# Designing a minibinder for a Hydrogenimonas thermophila nucleotidyltransferase domain

The target was a nucleotidyltransferase domain-containing protein from Hydrogenimonas thermophila.

Target sequence: MFYEKSRIYGTTKKLDIETLKKFFNDKRLSFVKVALLFGSRAEGKEHLRSDYDFALLMDEKADDGWGVKAKAYDLIGEIFDLDECDFDIVDLSCANSCIIDSIKDSFIILKGSEDEVSRVFTKYNK

Starting binder sequence: SLEEEVRRIVRDILREAKRRIPEASVRTAKKIKLRSLYRAYQALSRLLARYKARGEVTAEESKRIKESVKDLLIEVLDERIERVRRREEAEAQ

Computed backbone of the complex, before any changes:
């Protein structure tokens, strides 16, 4: 259903930062503790086909048995009305240090306190 | 029957994924796989909860059905993603 919208126009739906913050506060996403935007859209270098790059810290207790990342993909796609080709998710609980380093150089906080975000990056500070 | 309802869930999930995966990049196809698995899990869990409440399936049988369906979906979806990967490699040459 929502896949047709992206395919028809060949462009990624525009969502401003305040809208992204509002969407991450949806009760269905309460298991997402921290949400960061990174990549081209965080740097202001995006164009019409640029993905949304999200880095998420998720409560693993919300795992329904088949993966919390799968749950996040489905709910974000539904709530944000985005196609799978429009966004990517990095799981902050298991991302390697190279990926973490690139995120911490250029990101926007969509959900979570600055202290929570700092603790995520401190874990990988080496 | 339970068997018929389980097969319907699997069929519907696989029909949609098999339609979409060939049109996607490997990267997008992997995301389609993840969403397909989650949707199958939700539908199967609701179905099995009803049968368990009626005493028609045990908790252990429910777990075994879930695992069997998960293994089947992963096997089928991974094979389809592998086809896309090979096509992308051929096009890159």
């Amino acid at each position: 259903m929502f896949y047709e919208k992206s395919r028809i126009y060949g462009t990624t739906k525009k969502l401003d930062i305040e809208t992204l913050k509002k969407f991450f506060n949806d009760k269905r996403l309460s298991f997402v503790k921290v949400a960061l935007l990174f990549g081209s859209r965080a740097e202001g270098k995006e164009h019409l086909r640029s993905d949304y790059d999200f880095a998420l810290l998720m409560d693993e207790k919300a795992d329904d048995g088949w993966g919390v990342k799968a749950k996040a993909y489905d709910l974000i796609g539904e709530i944000f009305d985005l196609d799978e080709c429009d966004f990517d998710i990095v799981d902050l609980s298991c991302a390697n240090s190279c990926i973490i380093d690139s995120i911490k150089d250029s990101f926007i906080i969509l959900k979570g306190s600055e202290d929570e975000v700092s603790r995520v990056f401190t874990k990988y500070n080496k | 029957s339970l068997e018929e309802e389980v097969r319907r869930i699997v069929r519907d999930i696989l029909r949609e994924a098999k339609r979409r995966i060939p049109e996607a990049s490997v990267r997008t196809a992997k995301k389609i796989k993840l969403r397909s698995l989650y949707r199958a899990y939700q539908a199967l869990s609701r179905l099995l909860a009803r049968y368990k409440a009626r005493g028609e399936v045990t908790a252990e049988e429910s777990k075994r059905i879930k695992e069997s369906v998960k293994d089947l979906l992963i096997e089928v979806l991974d094979e389809r993603i592998e086809r896309v990967r090979r096509r992308e490699e051929a096009e890159a040459q």

Nothing was measured in the laboratory; all structures and effects on binding are computed predictions.

## Helix 2 and the neighboring helices

The first variant, with leucine in place of the binder's Arg39, was a far poorer predicted binder. The arginine, on helix 2, had formed a salt bridge with the target's Asp74, and without it no reliable binding position emerged. Leucine is uncharged, so the lost charge pair was the likely cause.

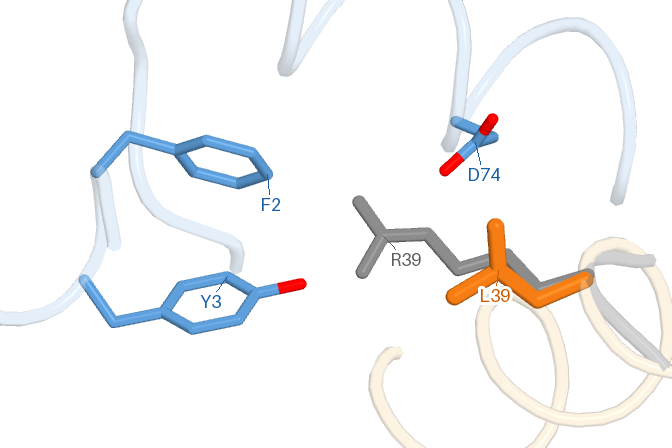
Leucine (orange) in place of Arg39 (gray), superimposed on the earlier design's pose, with target Phe2, Tyr3 and Asp74 in blue. Here and below, any dashes link polar atoms that lie close in one sampled model; the discussion ignores those that don't recur across predictions.

With isoleucine in place of Lys66 on binder helix 3, predicted affinity fell. The lysine had only grazed the target's Trp66, yet the variant could not be placed with confidence. So faint a contact explained little, though isoleucine's short, branched shape may have fitted badly.

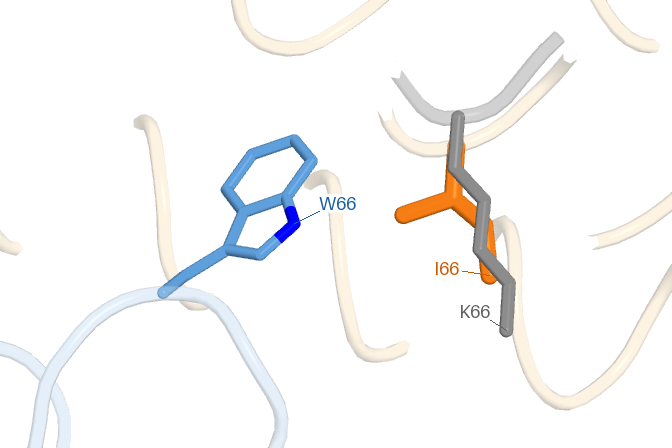
Isoleucine in place of Lys66, with target Trp66.

Phenylalanine in place of Leu34 on binder helix 2 was predicted to destabilize the complex severely. The leucine had nestled against the target's Ala70 and Tyr73, whereas the variant's position was uncertain. Both side chains are hydrophobic, suggesting that the rigid ring was too bulky for the space.

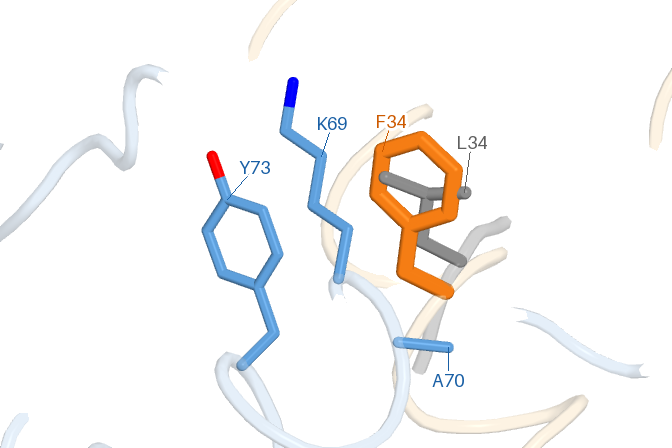
Phenylalanine in place of Leu34, with target Lys69, Ala70 and Tyr73.

Glutamate in place of the binder's Arg27 was predicted to diminish binding. This helix 2 arginine had made salt bridges to the target's Asp51 and Asp88. No dependable complex was modelled after the charge reversal, which probably turned attraction into repulsion.

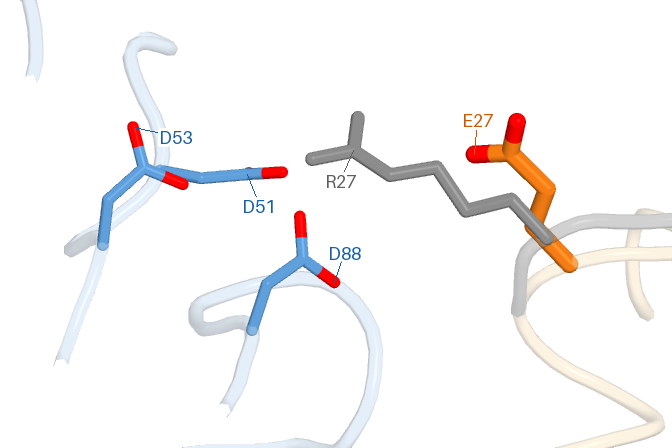
Glutamate in place of Arg27, with target Asp51, Asp53 and Asp88.

Further along binder helix 2, glutamate in place of Gln42 left predicted affinity about level. The glutamine had merely brushed the target's Asp64, and the glutamate made no persistent contact. A negative charge was apparently tolerable where it could stay clear of the target.

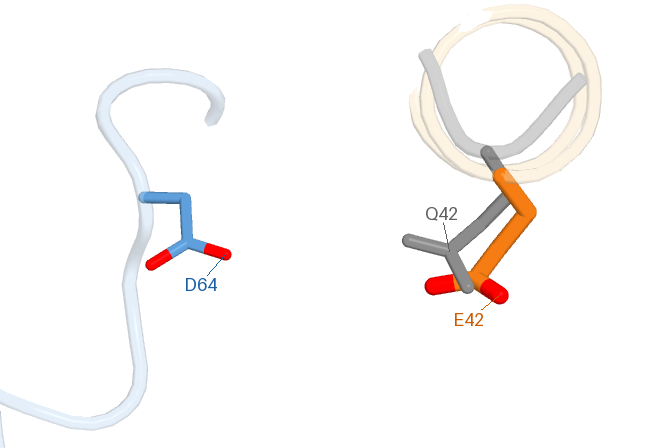
Glutamate in place of Gln42, with target Asp64.

Predicted affinity fell sharply with tryptophan in place of Arg20 on binder helix 1. The arginine had paired with both Asp83 and Glu84 of the target, and the variant found no convincing arrangement. A neutral ring, however large, cannot supply those salt bridges.

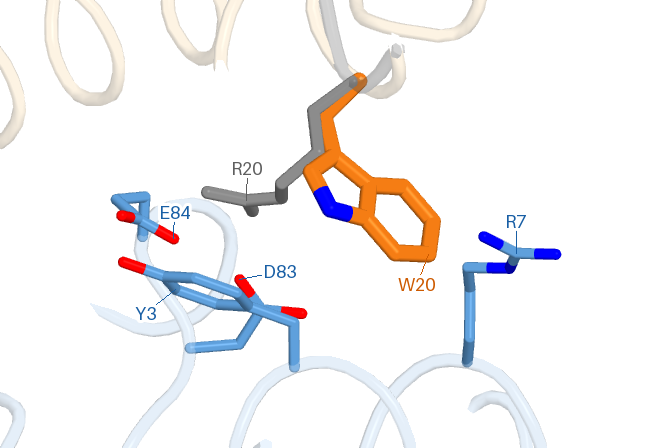
Tryptophan in place of Arg20, superimposed on the earlier pose, with target Tyr3, Arg7, Asp83 and Glu84.

Glycine in place of Lys70 on binder helix 3 gave a much poorer predicted binder. The lysine had lain against the target's Trp66, as its long carbon chain allows. The variant had no trustworthy placement, perhaps because glycine both removes that packing and tends to loosen helices.

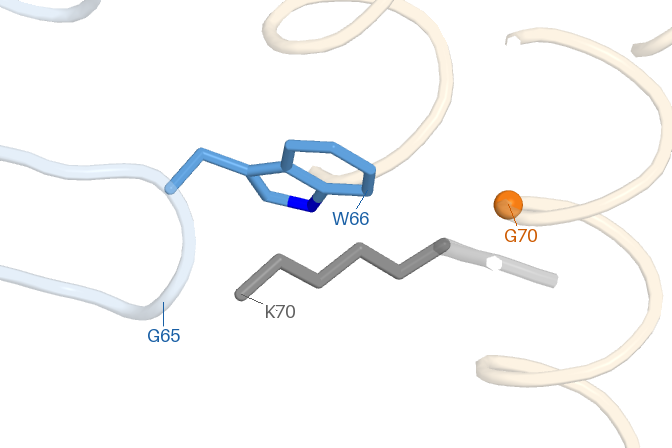
Glycine in place of Lys70, with target Gly65 and Trp66.

## Around the target's Asp74, Asp83 and Glu84

Lysine in place of the binder's Arg39 was predicted to leave binding essentially unchanged. It kept the salt bridge to the target's Asp74 and also packed against that residue. Together with the leucine variant, this suggested that positive charge mattered more here than arginine's particular shape.

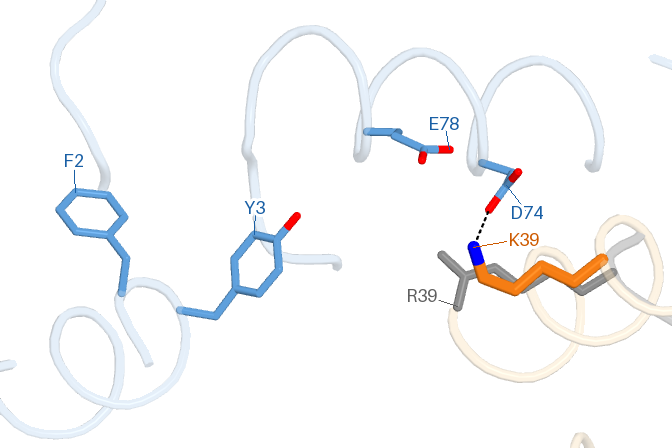
Lysine in place of Arg39, with target Phe2, Tyr3, Asp74 and Glu78.

Phenylalanine in place of the binder's Arg20 was predicted to diminish binding greatly. As with tryptophan, the salt bridges to the target's Asp83 and Glu84 were forfeited and the complex was poorly defined. A smaller ring did not help, again pointing to the missing charge.

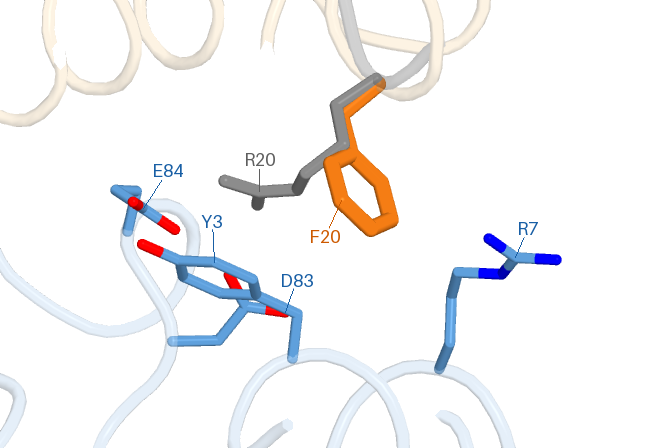
Phenylalanine in place of Arg20, superimposed on the earlier pose, with target Tyr3, Arg7, Asp83 and Glu84.

With tyrosine in place of Lys31 on binder helix 2, predicted affinity dropped steeply. The lysine had packed against the target's Tyr73 and Glu84, hydrogen-bonded to the backbone of Glu84 and Phe87, and formed a salt bridge with Asp88. The variant could not be docked reliably. A slender chain with a charged tip can do all these jobs at once, which tyrosine presumably could not.

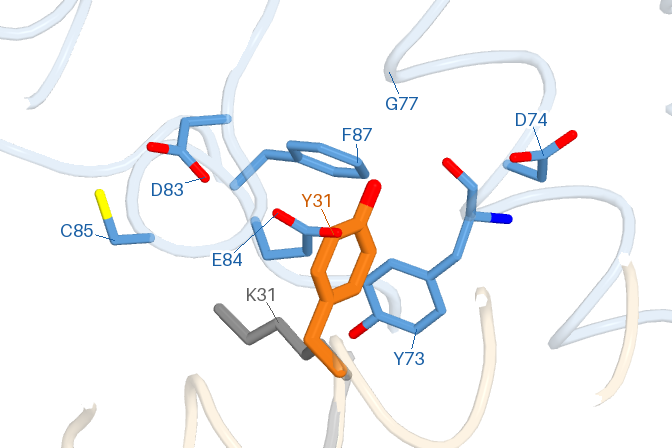
Tyrosine in place of Lys31, superimposed on the earlier pose, with target residues including Tyr73, Glu84 and Phe87.

## The target's Asp64–Trp66 loop and Cys85

Aspartate in place of Tyr41 on binder helix 2 was predicted to destabilize the complex greatly. The tyrosine had rested on the target's Asp64 and Trp66 and hydrogen-bonded to the Asp64 backbone. The variant's placement was unresolved; aspartate probably offered too little packing while setting like charges side by side.

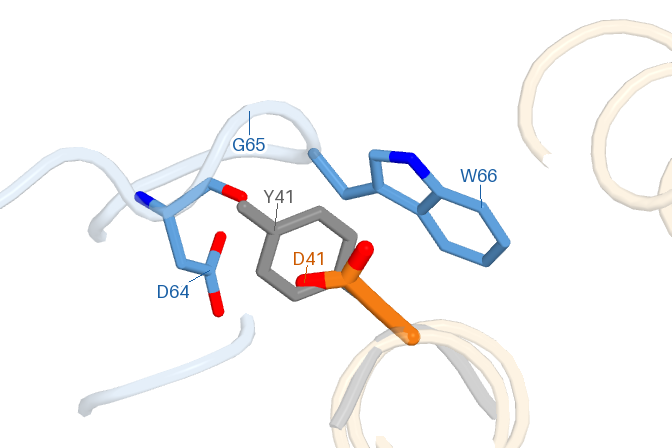
Aspartate in place of Tyr41, with target Asp64, Gly65 and Trp66.

Asparagine in place of Thr28 on binder helix 2 was predicted to boost binding, and this variant became the best design so far. The threonine had only skimmed the target's Glu84 and Cys85, whereas asparagine packed against Cys85. The binder's Ile32 also reached Cys85, and its Arg35 gained packing on target Gly77 while losing it on Tyr73. Binder Arg27 gave up its salt bridge to target Asp51. Asparagine's slightly longer reach may have helped the helix settle against Cys85.

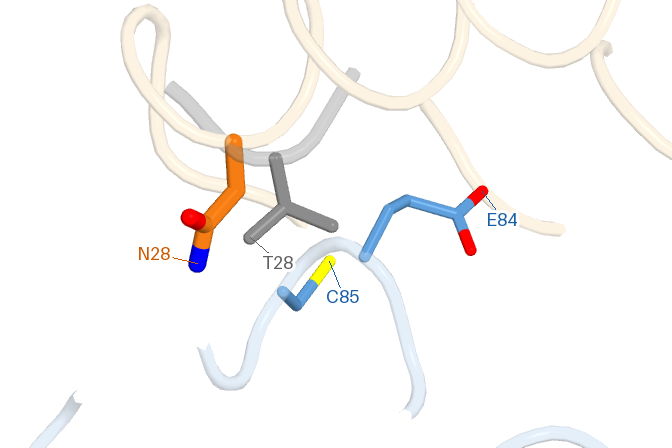
Asparagine in place of Thr28, with target Glu84 and Cys85.

On the design carrying Asn28, phenylalanine in place of Tyr41 gave a poorer predicted binder. Both rings packed on the target's Asp64 and Trp66, so the contacts did not explain the difference. Tyrosine's hydroxyl may simply have suited the polar surroundings better.

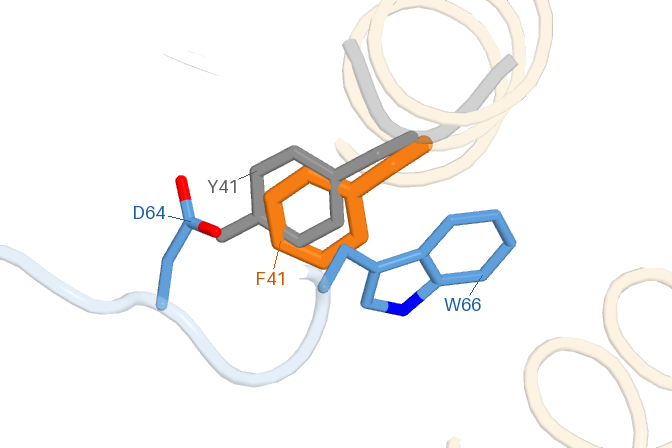
Phenylalanine in place of Tyr41, with target Asp64 and Trp66.

Predicted affinity rose sharply with arginine in place of the binder's Tyr41, and this substitution was kept alongside Asn28. Where tyrosine had packed on the target's Asp64 and Trp66, arginine formed a salt bridge with Asp64 and still lay against Trp66. Its long chain and positive tip seemed to suit an aromatic ring next to an acid. Elsewhere, binder Lys31 gained packing on target Cys85, binder Leu34 reached target Lys69, and binder Arg35 hydrogen-bonded to the backbone of target Leu82.

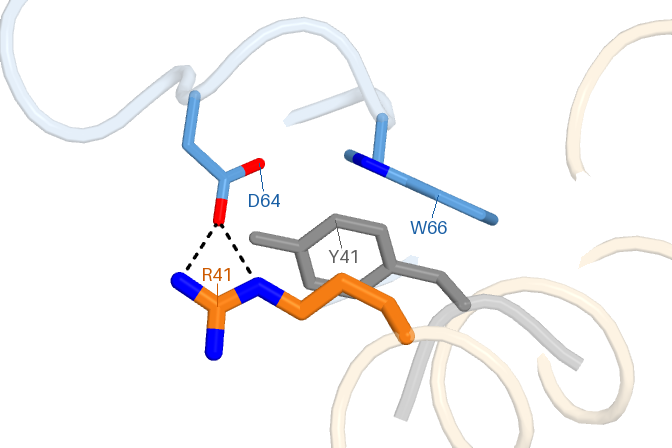
Arginine in place of Tyr41, with target Asp64 and Trp66.

Methionine in place of the binder's Lys66 was predicted to stabilize the complex further and joined Asn28 and Arg41 in the best design so far. It packed against the target's Trp66, which lysine had hardly reached, and the binder's Tyr38 and Arg41 gained packing on target Asp64. Unbranched, flexible methionine may have followed the ring better than isoleucine, although isoleucine had been tried on the starting design.

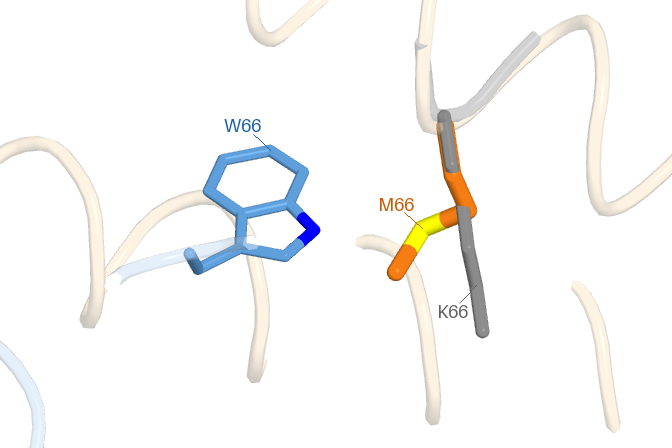
Methionine in place of Lys66, with target Trp66.

Restoring tyrosine in place of the binder's Arg41 produced a far poorer predicted binder than the best design so far. Packing on the target's Asp64 and Trp66 remained, but the salt bridge to Asp64 disappeared. Binder Tyr38 also lost its packing on both residues, and binder Arg35 lost its hydrogen bond to the target's Leu82 backbone. The reversal supported the inference that arginine's charge helped seat the whole helix.

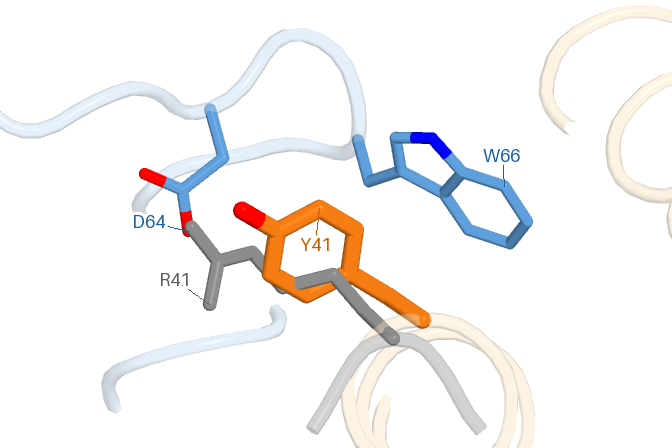
Tyrosine in place of Arg41, with target Asp64 and Trp66.

## Near the target's N-terminus

Glutamine in place of Glu23 on binder helix 1 had little effect on predicted affinity and was not kept. The glutamate had lightly touched the target's Tyr3, and the glutamine made similarly faint contact with Phe2, Tyr3 and Glu4. This position appeared to be peripheral.

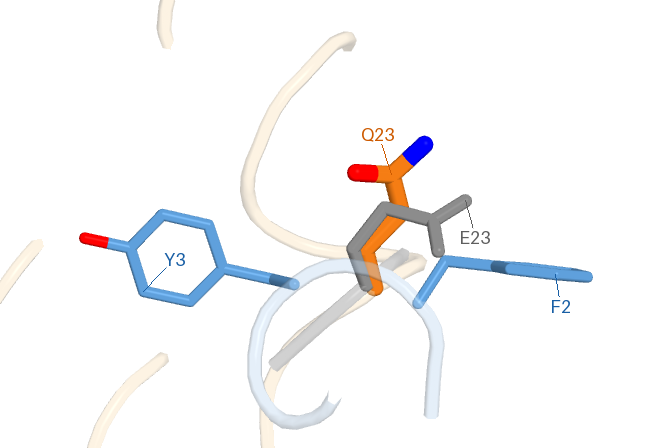
Glutamine in place of Glu23, with target Phe2 and Tyr3.

## The whole interface

The best design overall carried asparagine in place of Thr28, arginine in place of Tyr41 and methionine in place of Lys66. It was a far better predicted binder than the starting design, and its interface was modelled with confidence.

Final binder sequence: SLEEEVRRIVRDILREAKRRIPEASVRNAKKIKLRSLYRARQALSRLLARYKARGEVTAEESKRIMESVKDLLIEVLDERIERVRRREEAEAQ

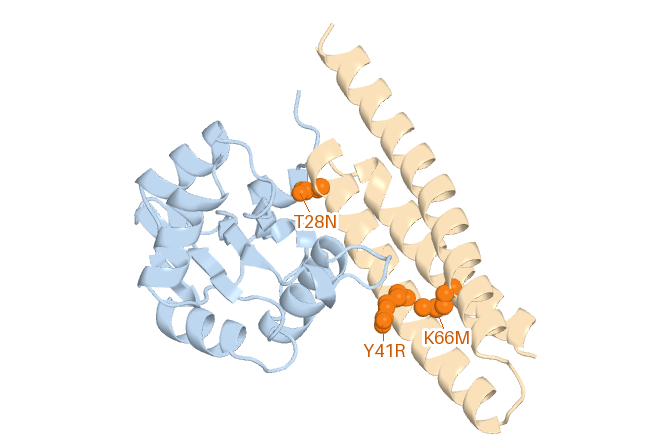
The final complex, with the target in pale blue, the binder in pale orange and the side chains that differ from the start as orange spheres.

The predictions favored long, positively charged binder side chains facing the target's acids: Arg20 at Asp83 and Glu84, Arg27 and Lys31 at Asp88, and Arg41 at Asp64. Arginine and lysine served about equally at binder position 39, although its salt bridge to target Asp74 was not among the final contacts. Binder Arg35, never substituted, paired with target Asp74 and Glu84.

They also favored closely fitted packing, with binder Asn28 against target Cys85, binder Leu34 against target Ala70 and Tyr73, and binder Arg41, Met66 and Lys70 around target Trp66. The binder's Ile32, Leu37 and Tyr38 added packing but were never varied, while its positions 23 and 42 tolerated the polar substitutions tried.

In the binder, the predictions argued against aromatic rings at positions 20, 31 and 34, and preferred arginine to either ring tried at 41. They also disfavored acids at 27 and 41, leucine at 39, isoleucine at 66 and glycine at 70.